A helical minibinder against archaeal S-adenosylmethionine decarboxylase

The target is an archaeal S-adenosylmethionine decarboxylase proenzyme: MKIEVGIQVISEICGCNPDIISKKEVLGPLLDKIVEEVGLTVLTHRHHQFKPGGVTSFYMLAESHLALHTWPEYGYCALDIFTCGDRNKALEASRRISKVLEAEDVKERVISRGVEEFEQKIKIKKAVTAFH

The starting design is a 64-residue minibinder: SRLRELFEENEPRMREYLGDDEDYEFYREMYEHFLKSGNEESIEFFESILFKLEDEIEAEERKN

This is the structural model for those sequences.
Amino acid sequence: MKIEVGIQVISEICGCNPDIISKKEVLGPLLDKIVEEVGLTVLTHRHHQFKPGGVTSFYMLAESHLALHTWPEYGYCALDIFTCGDRNKALEASRRISKVLEAEDVKERVISRGVEEFEQKIKIKKAVTAFH
Amino acid sequence: SRLRELFEENEPRMREYLGDDEDYEFYREMYEHFLKSGNEESIEFFESILFKLEDEIEAEERKN
């Protein structure tokens, strides 16, 4: 039995609209709205503007994060969401972000962090050590 | 660690380039968060941001 204690969503978001991903004054409010509507609890956040275009957006969540970095010159965005116990919110946020960026293609990896496999490895290591 | 070396090597230049203690503190908070996490995927993500920032700093320095 596997107990999921966290989830990470890593997405390469391609074919994004450059007009949306170039300036924080356009991208920032769109992300803020998604994060709020999905119900993620944000401790602090910031949008940083790169020159001549490109935005890094970071949301510090309780013991987790949501971060997006954009390359308007390639129409490309990298998304990293790590949440503890908010699987459905992480997946929904990822879906809404890709849609608002008008992405043509998304390569998404979902990594589940499980307790049962970790416990088995710990028990095996303890057994080996005990032979001393 | 690689992240620690990358961040510390660029820290003075980042502080001067960003020009706003709030912007610098934002990157420092990210650094501390990712350093604690030990999550390789997130660390690689943050490192790519630092590389882009370094490239922008170098480009700005050439103009001056």
């Amino acid at each position: 039995m596997k107990i999921e204690v966290g989830i990470q969503v890593i997405s390469e978001i391609c074919g994004c609209n450059p007009d949306i991903i170039s300036k924080k004054e356009v991208l920032g409010p769109l992300l803020d709205k998604i994060v709020e509507e999905v119900g993620l609890t944000v401790l602090t956040h910031r949008h940083h503007q790169f020159k001549p275009g490109g935005v890094t957006s970071f949301y510090m969540l309780a013991e987790s994060h949501l971060a997006l970095h954009t390359w308007p010159e390639y129409g490309y965005c990298a998304l990293d969401i790590f949440t503890c116990g908010d699987r459905n919110k992480a997946l929904e946020a990822s879906r809404r972000i890709s849609k608002v960026l008008e992405a043509e293609d998304v390569k998404e990896r979902v990594i589940s962090r499980g307790v049962e496999e970790f416990e088995q490895k710990i028990k095996i290591k303890k057994a080996v050590t005990a032979f001393h | 660690s690689r992240l620690r070396e990358l961040f510390e090597e660029n820290e003075p230049r980042m502080r001067e380039y960003l020009g706003d203690d709030e912007d610098y503190e934002f990157y420092r908070e990210m650094y501390e968060h990712f350093l604690k996490s030990g999550n390789e995927e997130s660390i690689e993500f943050f490192e790519s941001i630092l590389f882009k920032l370094e490239d922008e700093i170098e480009a700005e320095e050439r103009k001056n």

The site lies mostly on the target's β-strands and extends into adjoining loops. The binder's second helix lies across target R46, H48, F58 and H65, while its third helix runs from target Q8 and I10, past H69, to the loop bearing F50 and K51. All structures and binding outcomes described here are computed predictions, not measurements. Each round alters the best design so far, called the baseline, and is compared with it.

Round 1 combines Y27E in helix 2 with E41K in helix 3 and is predicted to diminish binding. Binder Y27 rests against target H48, whereas glutamate finds no lasting partner. At position 41, lysine still touches target I10 but replaces a salt bridge to target R109 with two neighboring positive charges. Either change could account for the loss, and the starting design remains the baseline.

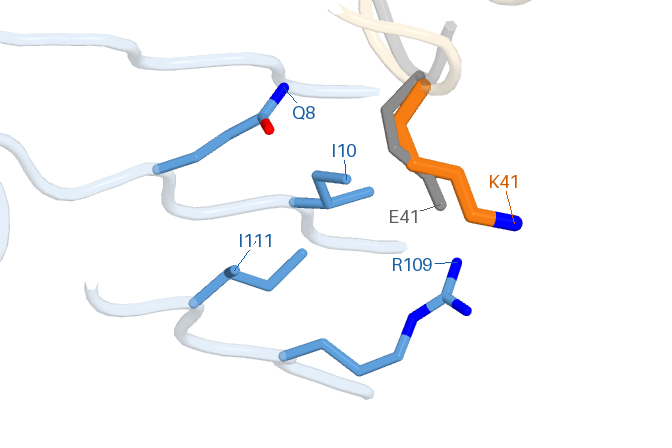
Binder E41K near target Q8, I10, R109 and I111, with the old side chain in gray, the new one in orange and target residues in blue. Throughout, dashed lines are the polar contacts of just the one model drawn; only those that persist from model to model count as bonds in the text.

Round 2 pairs N39L with I49V, and the prediction is a boost in binding. In the loop between helices 2 and 3, leucine trades the asparagine's hydrogen bond to target Q8 for packing against target F82 and R113, and binder E41 gains a salt bridge to that arginine. In helix 3, valine keeps the isoleucine's contacts with target T56 and H69. The new nonpolar contact in the loop is a plausible cause, although neither substitution is tested alone. Both enter the baseline.

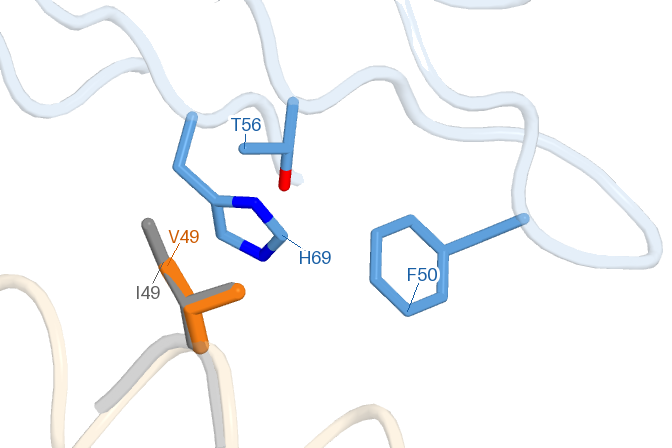
Binder I49V beside target F50, T56 and H69.

In round 3, Y27D and F45W are predicted to diminish binding sharply. The variant cannot be placed reliably on the target, so its contacts are unknown. In the baseline, F45 of helix 3 nestles among target A67, L68, H69, A78 and D80, where tryptophan may be too large, while aspartate at 27 removes the ring that meets target H48. Neither substitution is kept.

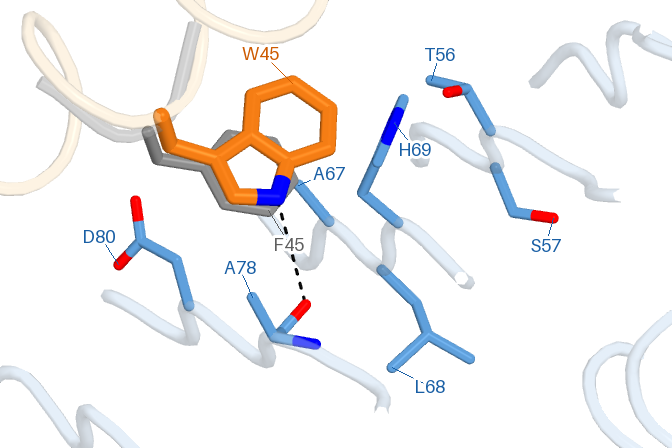
Binder F45W among target residues including A67, L68, H69, A78 and D80.

V49Q, the sole substitution of round 4, is predicted to diminish binding. Glutamine still reaches target T56 and H69, but binder F45 loses contact with target A67 and L68, and binder H33 with target F58. A longer, polar side chain seems to unsettle the surrounding packing, and valine stays.

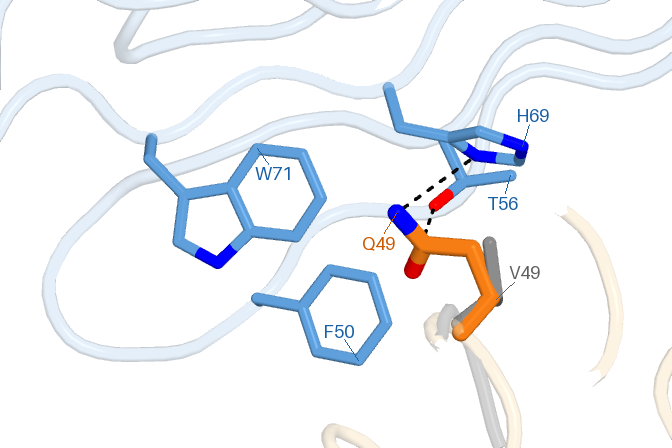
Binder V49Q with target F50, T56, H69 and W71.

Round 5 introduces Y17E and Y27T, which greatly diminish predicted binding. No dependable bound arrangement emerges. In the baseline, Y17 of helix 1 only grazes target K51, while Y27 lies against target H48. Threonine may be too short to replace that ring, and a charge at 17 might disturb the binder's own fold, but the effects cannot be separated. The baseline is unchanged.

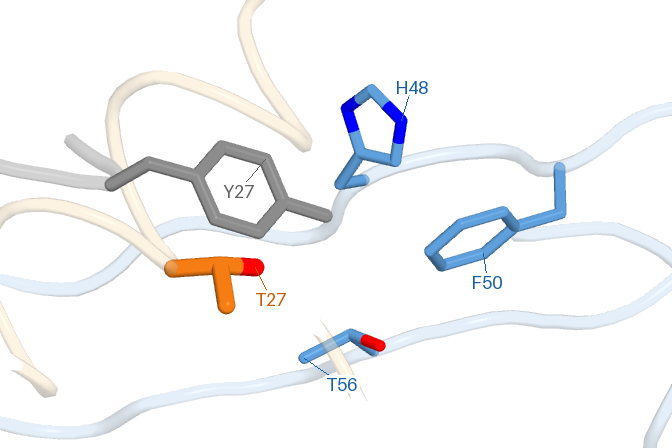
Binder Y27T, overlaid on the earlier design's pose, with target H48, F50 and T56.

Round 6 makes two substitutions in helix 2, F26Y and F34L, and binding is predicted to diminish substantially. Tyrosine at 26 retains target R46 and F58, adds target T44 and H45, and forms a hydrogen bond to the F58 backbone. Leucine at 34, however, only brushes target H65, where phenylalanine presses on both F58 and H65. Binder H33, L53 and E56 also lose their packing against target F58, F50 and K51, respectively. The added contacts apparently do not offset these losses, and the pair is dropped.

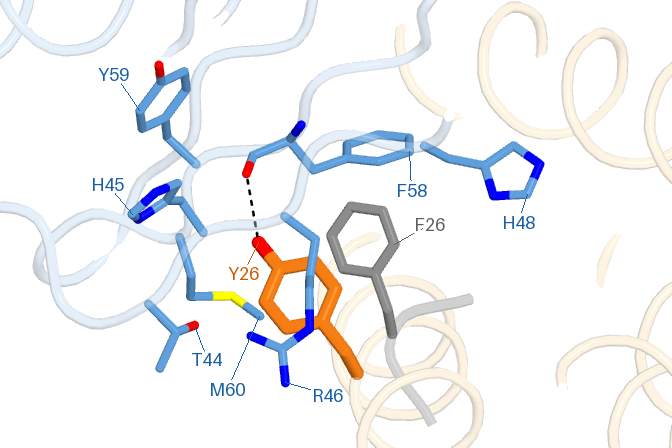
Binder F26Y with target residues including T44, H45, R46 and F58.

D23F and L53A, in round 7, are predicted to diminish binding by a wide margin. Phenylalanine at 23 in helix 2 lies against target R46 and H48 but gives up the aspartate's salt bridge to R46, and binder Y27 loses its own contact with H48. Alanine at 53 in helix 3 still touches target F50, though it has less nonpolar surface to offer than leucine. Both the lost charge pair and the smaller side chain may matter, and neither change is retained.

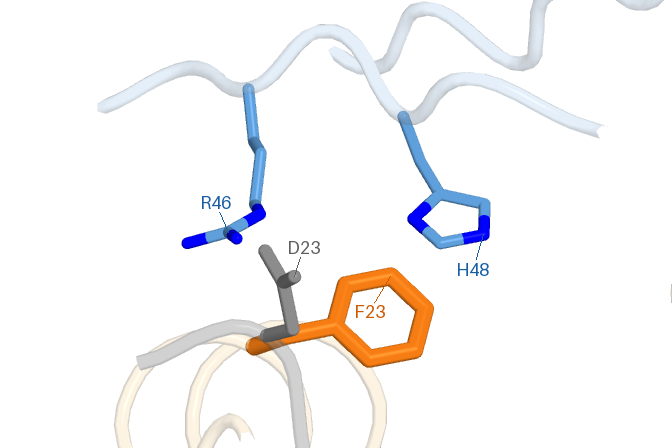
Binder D23F next to target R46 and H48.

Round 8 places S42Y and S48W in helix 3, and predicted binding is severely diminished. The variant has no reliably modelled position on the target. Baseline S42 forms hydrogen bonds with target Q8, H65 and D80, a close polar setting that probably lacks room for tyrosine. Binder S48 only skims target W71, and tryptophan there could add crowding. Both serines stay.

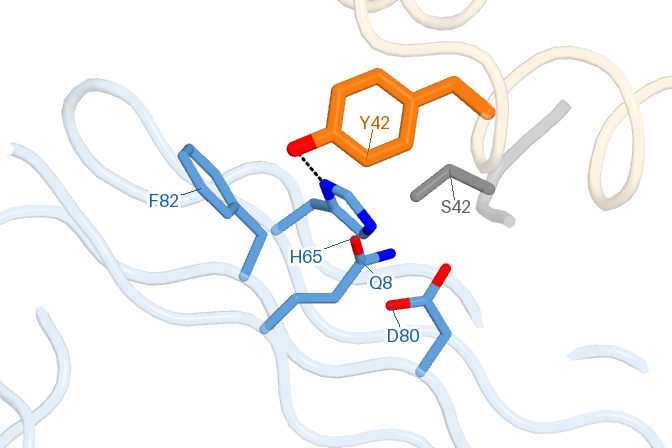
Binder S42Y among target Q8, H65, D80 and F82.

Round 9 tests Y27F alone, which is predicted to boost binding. The ring keeps its contact with target H48 and now also meets target F50, while neighboring binder F26 gains target T56. Removing the hydroxyl likely lets the ring settle better against this aromatic patch. A preference for a nonpolar ring also fits the losses with glutamate, aspartate and threonine here, although each came with a second substitution. F27 joins L39 and V49 in the baseline.

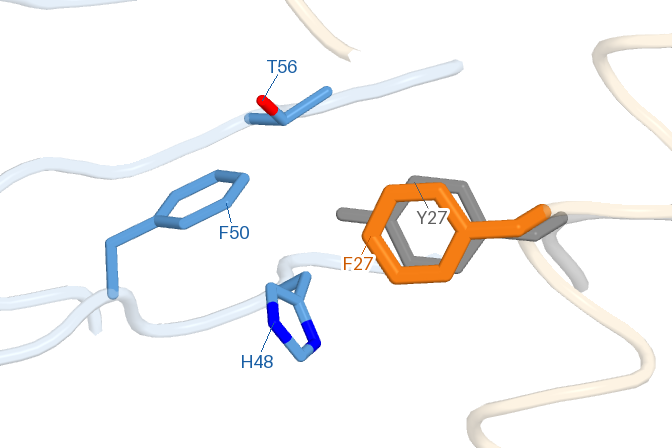
Binder Y27F beside target H48, F50 and T56.

With F26A in round 10, binding is predicted to diminish. Phenylalanine spans target R46, H48, T56 and F58, whereas alanine reaches only R46. Binder F27 also loses target F50, and binder M30 loses target T56, suggesting that the ring both covers the strands and supports its neighbors. F26 is retained.

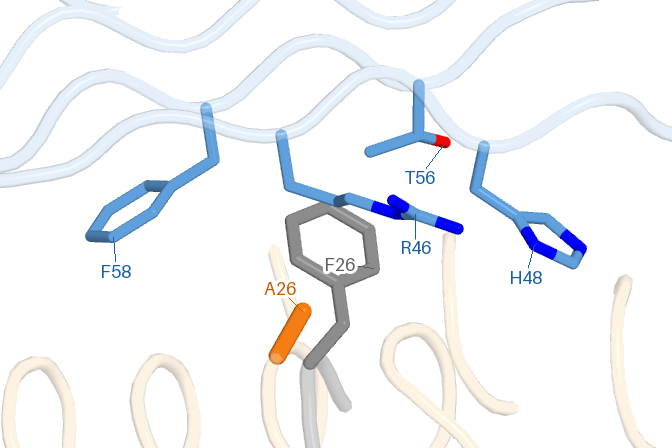
Binder F26A with target R46, H48, T56 and F58.

Round 11 couples F34A with L39M and is predicted to diminish binding strongly. Methionine preserves the leucine's contacts with target F82 and R113, but alanine at 34 no longer holds on to target F58 or H65. The missing ring is the likelier cause, in line with round 6, though neither round isolates position 34. The baseline stands.

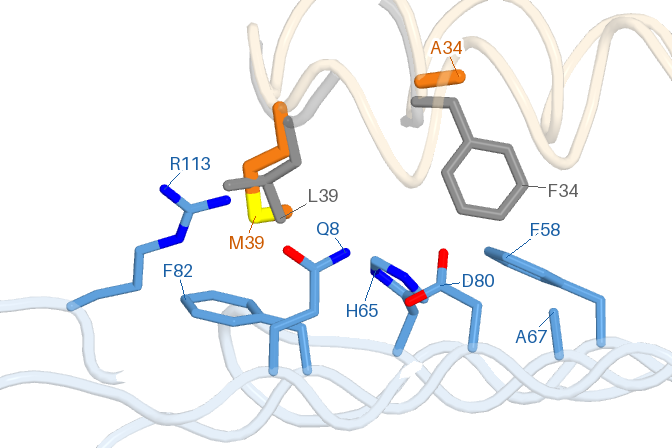
Binder L39M and F34A with target residues including F58, H65, F82 and R113.

In round 12, E29Y and E41D leave predicted binding about the same. Glutamate at 29 in helix 2 has only glancing contact with target T44 and M60, while tyrosine packs against target F58 and M60. The shorter aspartate at 41 keeps target I10 and the salt bridge to R109 but gives up I111 and the bridge to R113. Binder F26 and H33 also lose target T56 and S64, respectively. Gains and losses may cancel, or all may be minor, and the pair is not adopted.

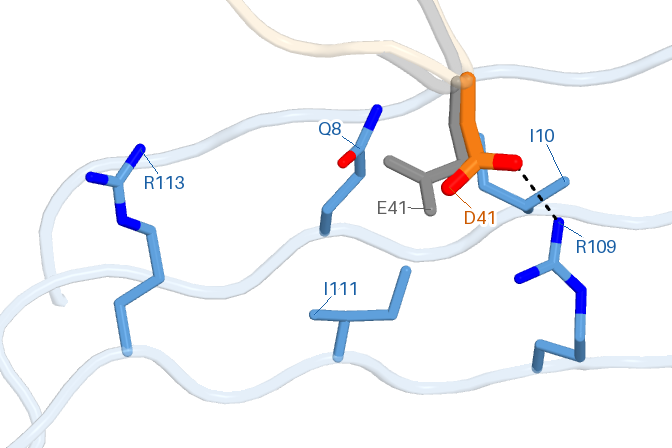
Binder E41D near target Q8, I10, R109, I111 and R113.

L39V and E56D follow in round 13 and are predicted to diminish binding markedly. Valine at 39 touches target Q8 instead of F82 and R113. Aspartate at 56 in helix 3 keeps the hydrogen bond to the target K51 backbone but loses target F50, and binder K63 comes near the like-charged K51. Binder F26, F27 and E41 shed contacts as well. Both new side chains may be too short for their positions, and neither is carried forward.

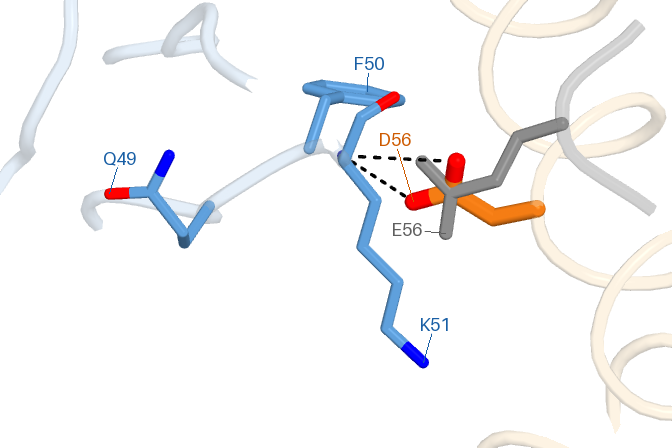
Binder E56D alongside target Q49, F50 and K51.

Round 14 tries V49Y, and the model predicts diminished binding. Tyrosine adds target H48, F50 and F58 to the valine's partners, T56 and H69. However, binder F26 shifts from target H48 and T56 toward T44 and H45, and binder E22 loses its salt bridge to target R46. As with glutamine, a larger residue here appears to displace other parts of the interface, so V49 remains.

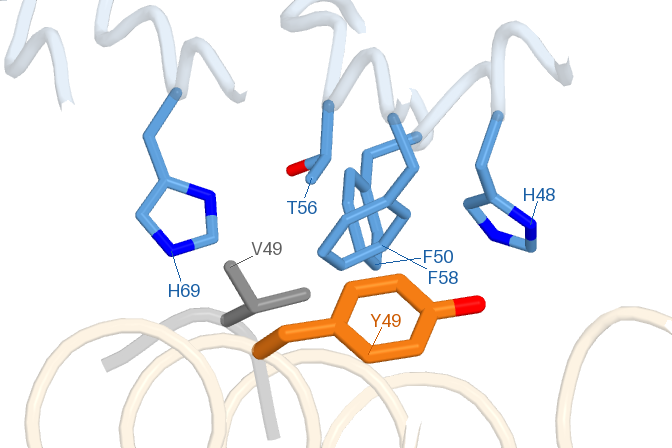
Binder V49Y among target H48, F50, T56, F58 and H69.

E29G, in round 15, has no clear effect on predicted binding. The glutamate's faint contacts with target T44 and M60 disappear, as does that of binder H33 with target S64. The side chain at 29 seems to contribute little, and the baseline keeps E29.

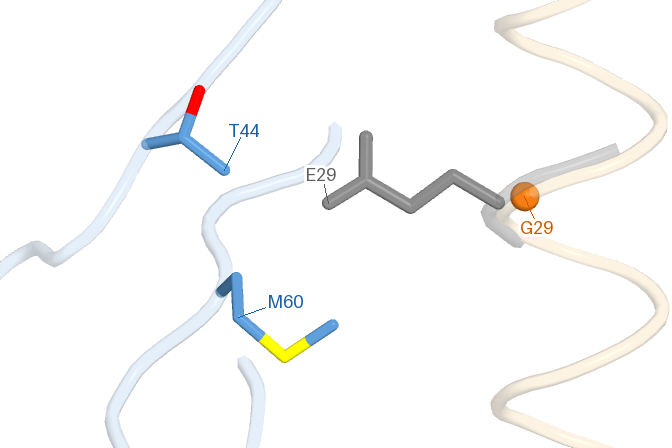
Binder E29G near target T44 and M60.

Round 16 makes the substitution E41H, with predicted binding essentially unchanged. Histidine maintains the packing against target I10 and I111 and forms a hydrogen bond to target R109 in place of the salt bridges to R109 and R113. A negative charge thus appears dispensable when packing and a polar contact persist. The substitution is not adopted.

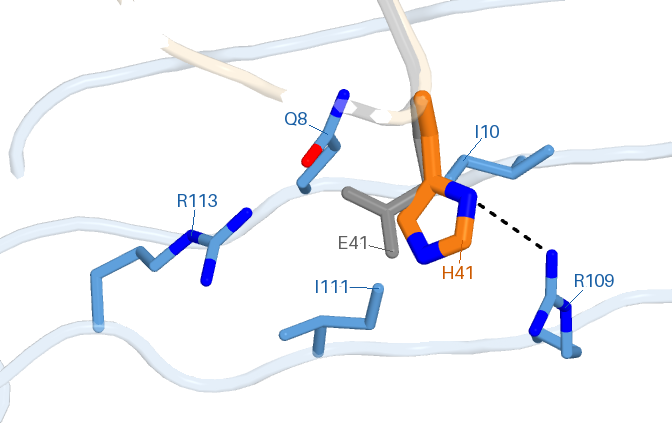
Binder E41H with target Q8, I10, R109, I111 and R113.

The best design carries Y27F, N39L and I49V. Together they are predicted to boost binding greatly over the starting design, and the interface is modelled with confidence.

Its sequence is: SRLRELFEENEPRMREYLGDDEDYEFFREMYEHFLKSGLEESIEFFESVLFKLEDEIEAEERKN

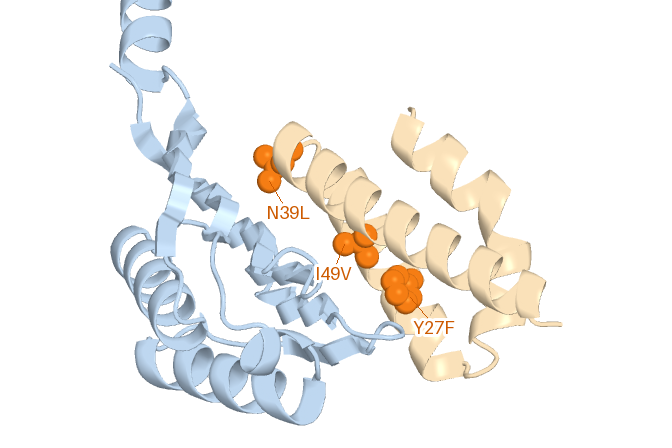
The whole final complex, with the target in pale blue, the binder in pale orange and the side chains that differ from the start as orange spheres.

The predictions favor a binder that covers the target's strands with nonpolar side chains of well-matched size. In helix 2, this means phenylalanine at 26 and 27, over target H48, F50, T56 and F58, and probably at 34, against target F58 and H65. In helix 3, position 49 favors compact valine over glutamine or tyrosine. Evidence from paired substitutions, which is less direct, supports leucine at 39 against target F82 and R113, phenylalanine at 45 over target A67 to H69, and leucine at 53 beside target F50.

Among the polar positions, the favored design has aspartate at 23 paired with target R46, a small hydrogen-bonding serine at 42, and glutamate at 56 reaching the target K51 backbone, each likewise tested only in pairs. Binder E22, M30, H33 and K52 also line the interface but are never varied. Position 29 is permissive, and position 41 accepts an acid or histidine, though a positive charge facing target R109 appears unfavorable. The predictions argue against trimming the helix 2 rings, putting small polar or acidic residues at 27, and adding bulk at 49 or, less certainly, at 42 and 45.